# Reading a nanobody interface with Helix-loop-helix protein 15, mutant by mutant

The target is Helix-loop-helix protein 15 from Rhabditida, or possibly one domain of it: MLMEDGGLDTTSEEYRKLSKAERRKRRRATPKYRNLHATRERIRVESFNMAFSQLRALLPTLPVEKKLSKIEILRFSIAYISFLDNLLQ

The starting binder is a nanobody (VHH): EVQLVESGGGLVQPGGSLTLSCAASGSTFSIFIAAWYRQAPGKKRELVAGILGNGLPVYADSVKGRFTISRDNAKNSVYLQMNSLRAEDTAVYYCAVVFMPDPGDYHWGQGTLVTVSS

The site has two parts. A target helix presents a largely nonpolar face made of F76, I78, A79, Y80, F83 and L87, flanked by the polar R75 and N86, and a target loop contributes P60 through V64 and K66. Residues are numbered sequentially along each chain, not by an antibody scheme.

All the structures and binding effects described here are computed predictions, not laboratory measurements. Each mutant is built on, and compared with, the best design so far, called the template.

## G50R and F99I

What happens when arginine replaces G50 in the binder's CDR2 and isoleucine replaces F99 in CDR3?

Result: The mutant is predicted to bind worse. In the template, G50 only grazes target F83, and F99 only grazes target F76. The mutant cannot be placed reliably on the target. A long, charged arginine may fit poorly beside F83, but the two mutations are not tested separately. Neither is kept.

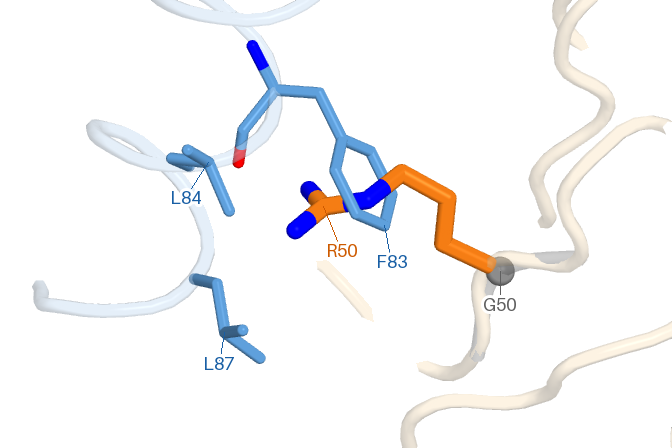
G50R, with the mutant laid onto the template's pose, showing the old side chain in gray, the new one in orange and target F83, L84 and L87 in blue. Throughout, dashed lines are the polar contacts of just the one model drawn; a bond that most other predictions lack is treated as absent in the text.

## A35W

How does the design respond to tryptophan in place of A35 in CDR1?

Result: The calculation disfavors it, so alanine stays. A35 makes light contact with target F83, whereas the tryptophan mutant has no dependable binding geometry. A light contact need not mean spare room, and the large indole ring probably needs more space than is available.

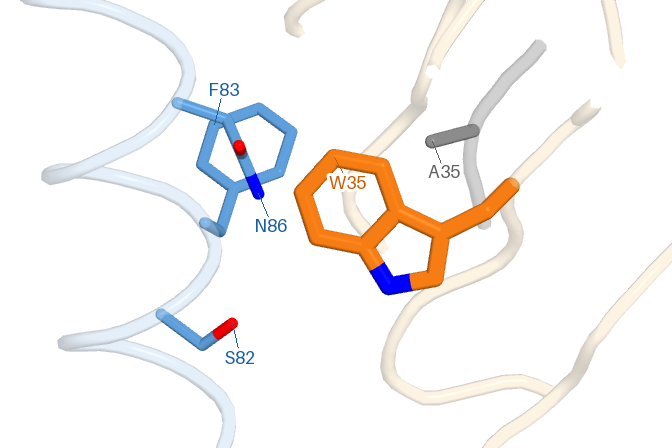
A35W with target S82, F83 and N86.

## S30G

Does it matter if S30 in CDR1 becomes glycine?

Result: Predicted binding is about the same, and the template is unchanged. Neither residue contacts the target consistently, which may explain the tolerance. A backbone hydrogen bond between binder N54 and target P60 disappears at no evident cost.

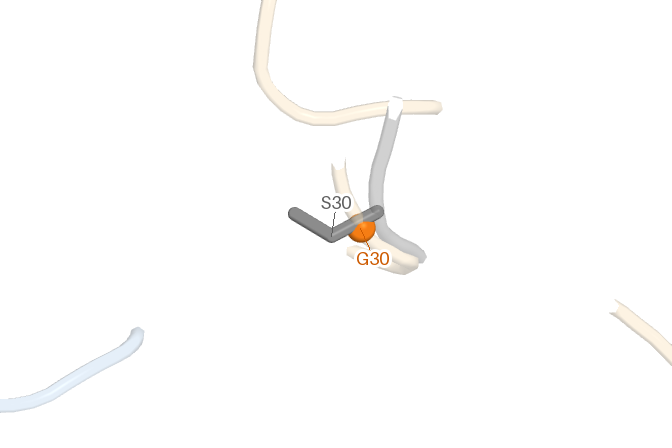
S30G, with no target residue near enough to draw.

## I33T

What does threonine do in place of I33 in CDR1?

Result: This mutant is predicted to bind far more weakly and is set aside. I33 rests against the rings of target Y80 and F83, while T33 gives no trustworthy arrangement of the complex. Threonine keeps the branched shape but is shorter and carries a hydroxyl, so it likely covers this hydrophobic patch poorly.

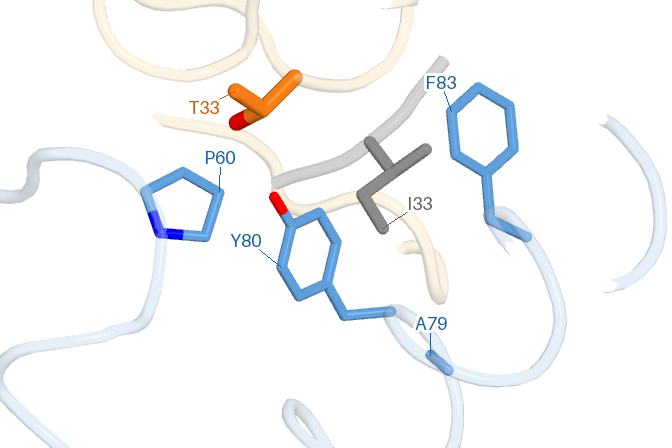
I33T with target P60, A79, Y80 and F83.

## V98K

How does lysine compare with valine at position 98 in CDR3?

Result: Lysine is disfavored by the calculation, and valine remains. V98 lies against target F76 and A79, but the mutant's placement is too uncertain to assign contacts. Burying a charge is a plausible penalty, since neither target side chain can replace the water that lysine would give up.

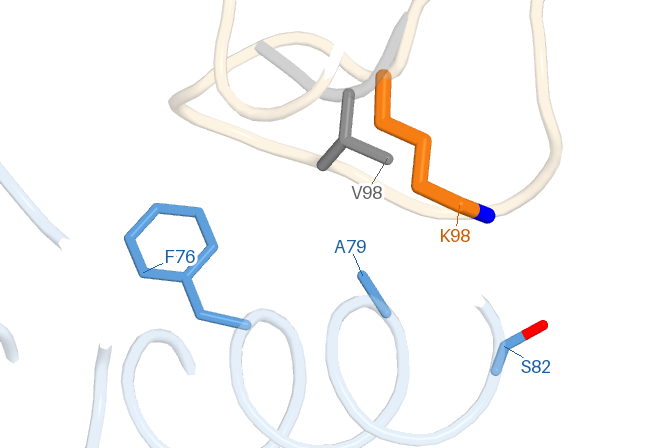
V98K with target F76, A79 and S82.

## L52V

What follows from shortening L52 in CDR2 to valine?

Result: The mutant is predicted to bind more tightly and becomes the template. Valine meets the same target residues as leucine: P60, Y80 and F83. The differences lie nearby. Binder F32 trades target P60 and T61 for L62, binder I33 trades target Y80 for A79, and binder N54 gains a backbone-to-backbone hydrogen bond with target T61. The smaller side chain seems to let its neighbors settle differently while keeping the patch covered.

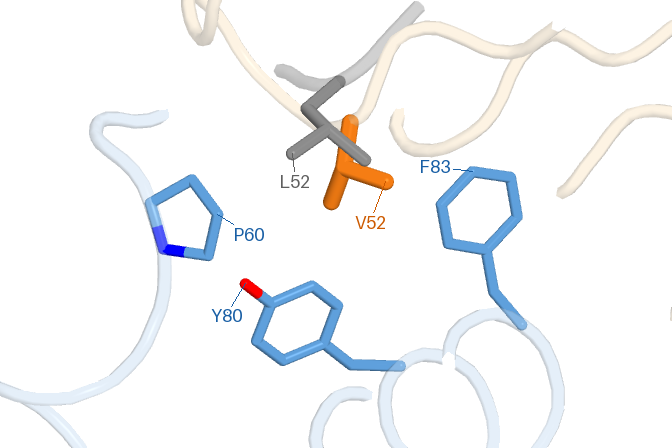
L52V with target P60, Y80 and F83.

## G53R

With V52 in place, what is the effect of arginine at the adjacent G53?

Result: Binding is predicted to be worse, so glycine is retained. G53 sits lightly against target P60, T61 and P63. R53 forms a hydrogen bond to the backbone of target T61, but binder N54 loses its own bond to that residue. Binder L47 also loses contact with target F83, and binder Y106 its packing against target A79. The new bond apparently does not repay these losses.

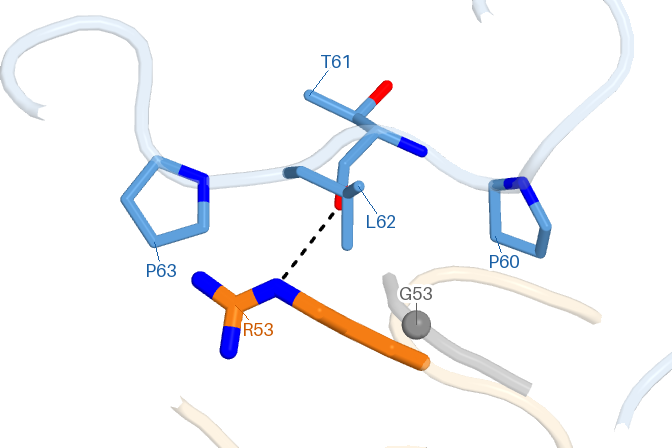
G53R with target P60, T61, L62 and P63.

## I33F and M100N

How does the binder fare with phenylalanine at I33 in CDR1 and asparagine at M100 in CDR3?

Result: The pair is strongly disfavored by the calculation and is dropped. In the template, I33 contacts target A79 and F83, and M100 reaches target L62, K66 and F76. No reliable complex emerges for the mutant. A rigid ring may crowd position 33, and a short polar amide may not replace methionine's flexible nonpolar chain. Either or both could be responsible.

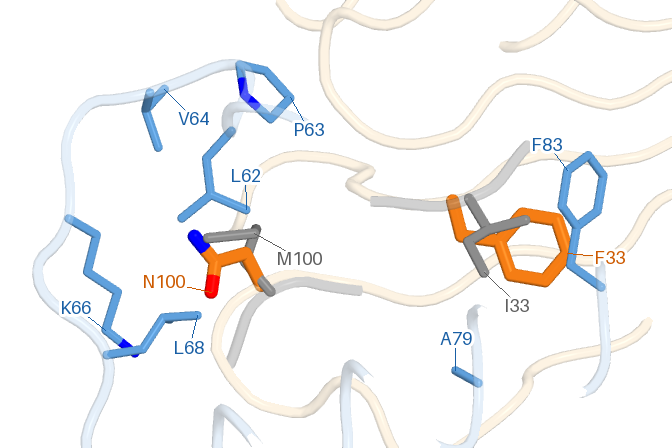
M100N and I33F with target L62, P63, V64, K66, L68, A79 and F83.

## G50F

What if G50 in CDR2 takes an aromatic ring?

Result: The prediction is for much weaker binding, and G50 stays. Glycine just brushes target F83, and with phenylalanine the binder's position becomes uncertain. Mutants carrying a charged and a nonpolar large residue here both lose, which suggests that the limit is space.

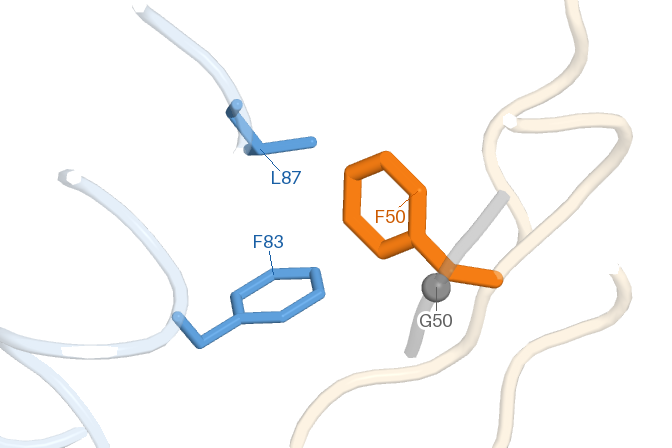
G50F with target F83 and L87.

## P101D

What comes of exchanging P101 in CDR3 for aspartate?

Result: The calculation favors the mutation, which joins V52 in the template. P101 has only a glancing contact with target K66, and D101 has no consistent partner. Elsewhere, binder S30 gains contact with target P63, while binder V98 loses target A79. These contacts do not clearly explain the gain. Altered loop flexibility or attraction to nearby positive charge is possible, but no salt bridge from D101 is seen.

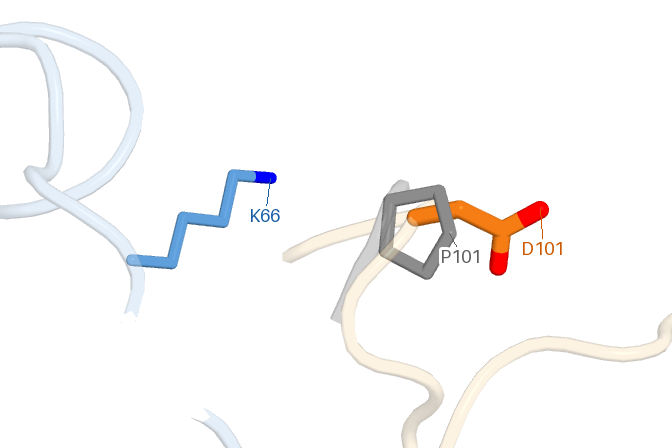
P101D with target K66.

## V52L

Now that D101 is present, how does a return to leucine at position 52 compare?

Result: The leucine mutant is predicted to bind worse, so valine is kept. L52 still touches target P60 and F83 but misses Y80. Binder F32 picks up target L59, P60 and Y80, yet binder S30 leaves target P63, binder I33 leaves target A79, and binder N54 loses its backbone bond with target T61. This agrees with the earlier comparison, and it suggests that valine's advantage lies in how the surrounding loops sit.

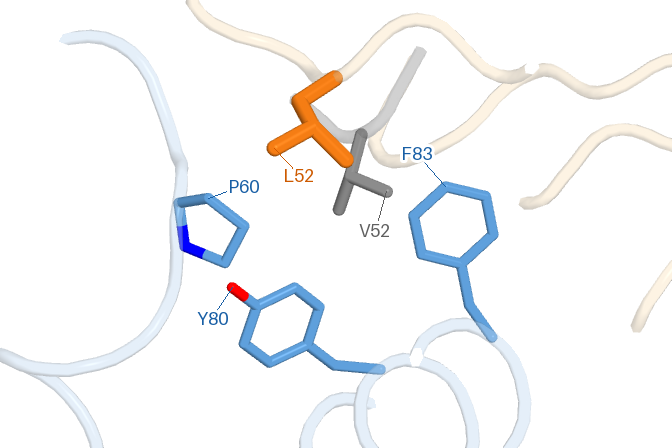
V52L with target P60, Y80 and F83.

## P103E

What does glutamate do at P103 in CDR3?

Result: The calculation shows no clear preference, and proline stays. P103 lies against target E72, R75 and F76, whereas E103 forms a salt bridge with R75. The backbone of binder D102 also bonds to target R75, and binder V98 regains target A79, while binder M100 loses target V64. The polar gains seem to roughly offset the lost packing.

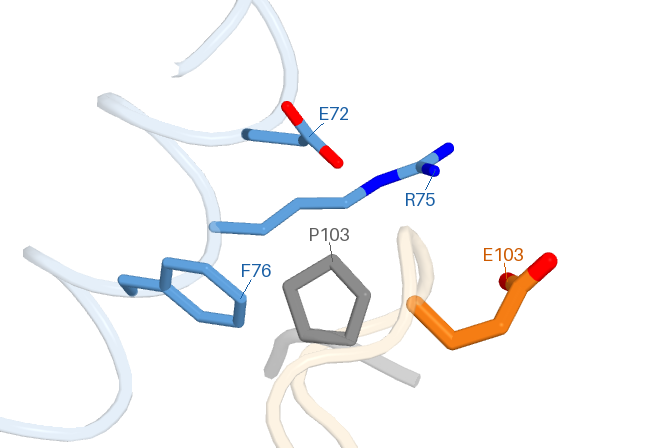
P103E with target E72, R75 and F76.

## P57S

How does serine perform in place of P57 in CDR2?

Result: The mutant is predicted to bind far worse and is not kept. Neither residue has a lasting contact with the target. Binder F32 gains target P60 and Y80, while binder S30 loses target P63 and binder M100 loses target V64. Those shifts hardly account for so large an effect. Proline restricts the backbone, so it may hold CDR2 in a useful shape.

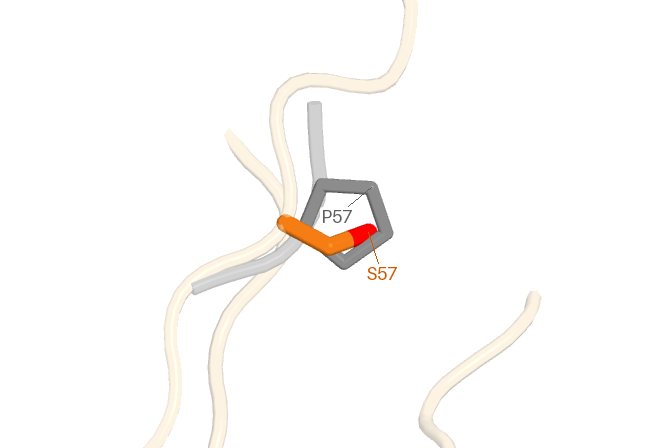
P57S, with no target residue near enough to draw.

## V52L and L56R

What happens in CDR2 when leucine at position 52 is paired with arginine at position 56?

Result: The combination is disfavored by the calculation, leaving the template as it is. Position 56 makes no regular target contact with either side chain, and L52 again keeps target P60 and F83 without Y80. Binder F32 and I33 pick up target Y80, and binder V98 picks up target A79. However, binder S30, I33 and N54 suffer the same losses as with V52L alone, so leucine may be enough to explain the outcome.

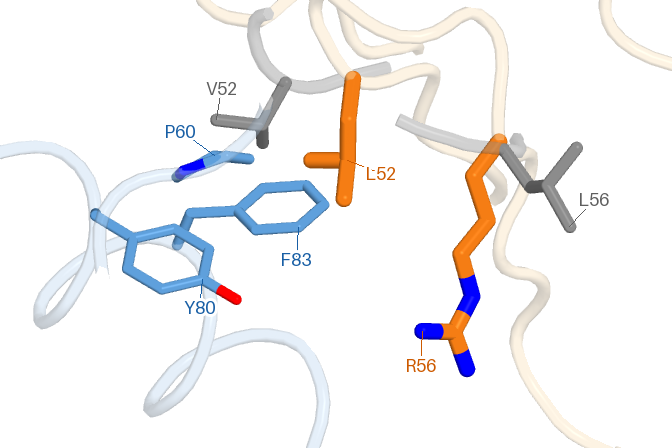
V52L and L56R with target P60, Y80 and F83.

## Y106W

How does tryptophan compare with tyrosine at position 106 in CDR3?

Result: With tryptophan, the design is predicted to bind more weakly, and the mutation is discarded. Y106 leans on target A79 and donates a hydrogen bond to its backbone. W106 contacts target F83 instead. The larger ring apparently gains too little there to make up for the change in fit.

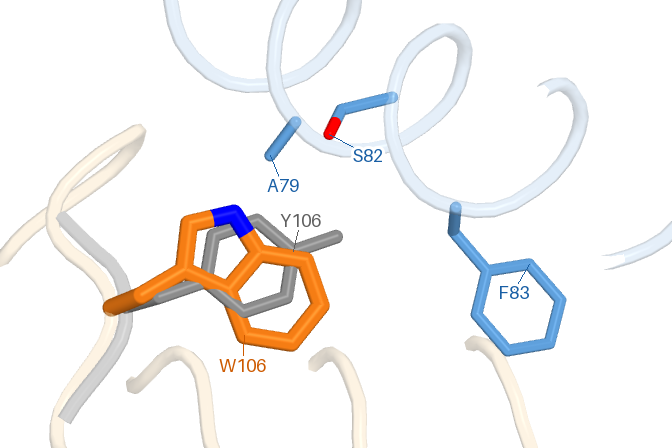
Y106W with target A79, S82 and F83.

## G104L and Y106T

What is the combined effect in CDR3 of leucine at G104 and threonine at Y106?

Result: This mutant is predicted to bind better, and both mutations enter the template. G104 only skims target R75, while L104 settles against R75 and I78. T106 gives up tyrosine's interactions with target A79 and has no stable contact of its own, so that hydrogen bond is dispensable in this setting. Leucine plausibly suits I78 and the hydrocarbon stem of R75, but neither mutation is tested alone, and the credit belongs to the pair.

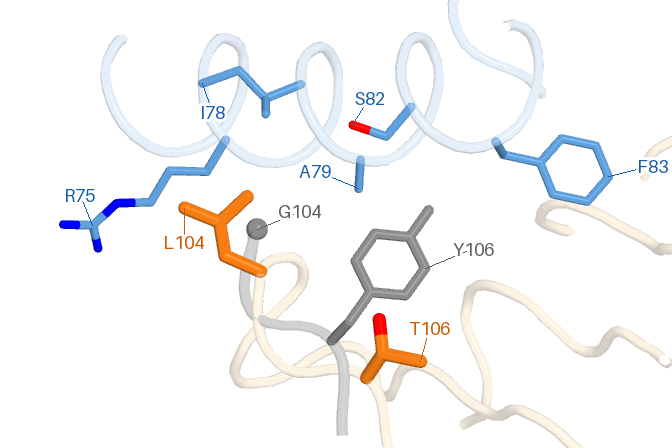
G104L and Y106T with target R75, I78, A79, S82 and F83.

## G55A and L104I

What results from alanine at G55 in CDR2 together with isoleucine at L104 in CDR3?

Result: The calculation disfavors the pair, so neither is carried forward. A55 makes fuller contact with target P60 than glycine does. I104 keeps target R75 but loses I78, perhaps because isoleucine branches closer to the backbone than leucine. Alanine could also strain a backbone shape that glycine allows, and the two effects cannot be separated.

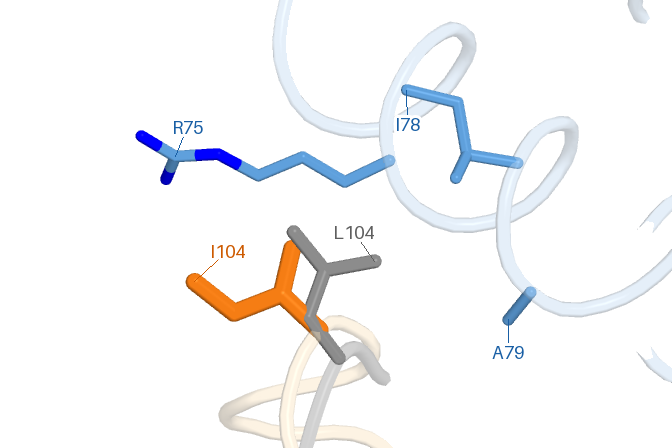
L104I with target R75, I78 and A79.

## P103M

How does the design respond to methionine at P103 in CDR3?

Result: It is predicted to bind much more weakly, and proline is retained. In this template, P103 contacts target R75 and F76. M103 touches both and adds target E72, while binder S30 loses target P63. The contacts alone do not explain the size of the drop. Since glutamate is tolerated here in an earlier template, proline is not indispensable. One possibility is that losing its rigidity has a cost, which a salt bridge offsets and methionine does not.

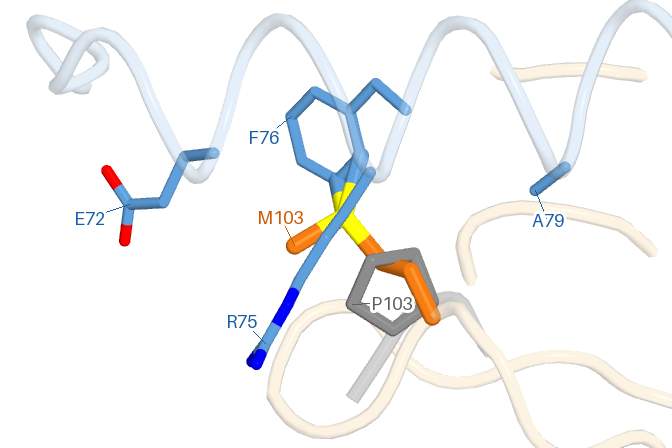
P103M with target E72, R75, F76 and A79.

## The design with L52V, P101D, G104L and Y106T

The best design overall carries these four mutations: EVQLVESGGGLVQPGGSLTLSCAASGSTFSIFIAAWYRQAPGKKRELVAGIVGNGLPVYADSVKGRFTISRDNAKNSVYLQMNSLRAEDTAVYYCAVVFMDDPLDTHWGQGTLVTVSS

It is predicted to bind far better than the starting nanobody, and its interface is modelled with confidence.

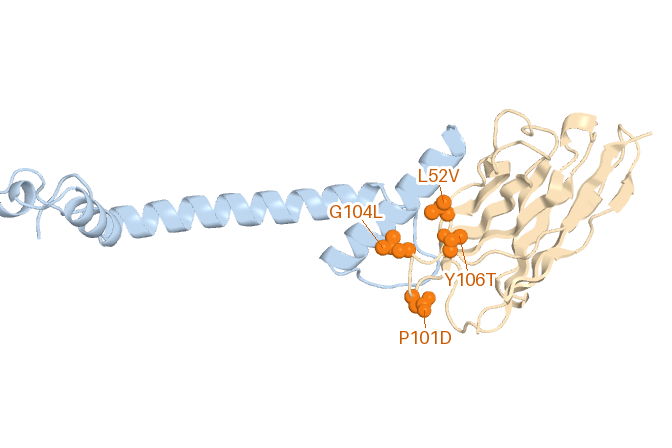
The whole final complex, with the target in pale blue, the binder in pale orange and the side chains that differ from the start as orange spheres.

## What this target wants from a binder

The predictions favor moderately sized nonpolar side chains over the target helix. Binder I33, L47, V52 and V58 gather around target F83, together also covering A79, Y80 and L87, while binder Y37 hydrogen bonds to target N86. At binder position 52, valine is preferred to leucine.

Binder F32 and M100 span target F76 and L62, linking helix and loop. Along that loop, binder N54 supplies hydrogen bonds to the backbone of target T61 and L62, and binder S30 touches target P63. Near target R75, the calculation favors binder L104, which also reaches target I78, paired with binder T106. Proline or glutamate serves at binder position 103. Binder P57 and D101 are favored despite lacking steady contacts, perhaps through loop shape.

The predictions argue against bulky residues at binder positions 35, 50 and 53, threonine at 33, lysine at 98, serine at 57, methionine at 103 and tryptophan at 106. Several of those mutants make a new contact and are still disfavored, so each gain is best judged alongside what the rest of the interface gives up.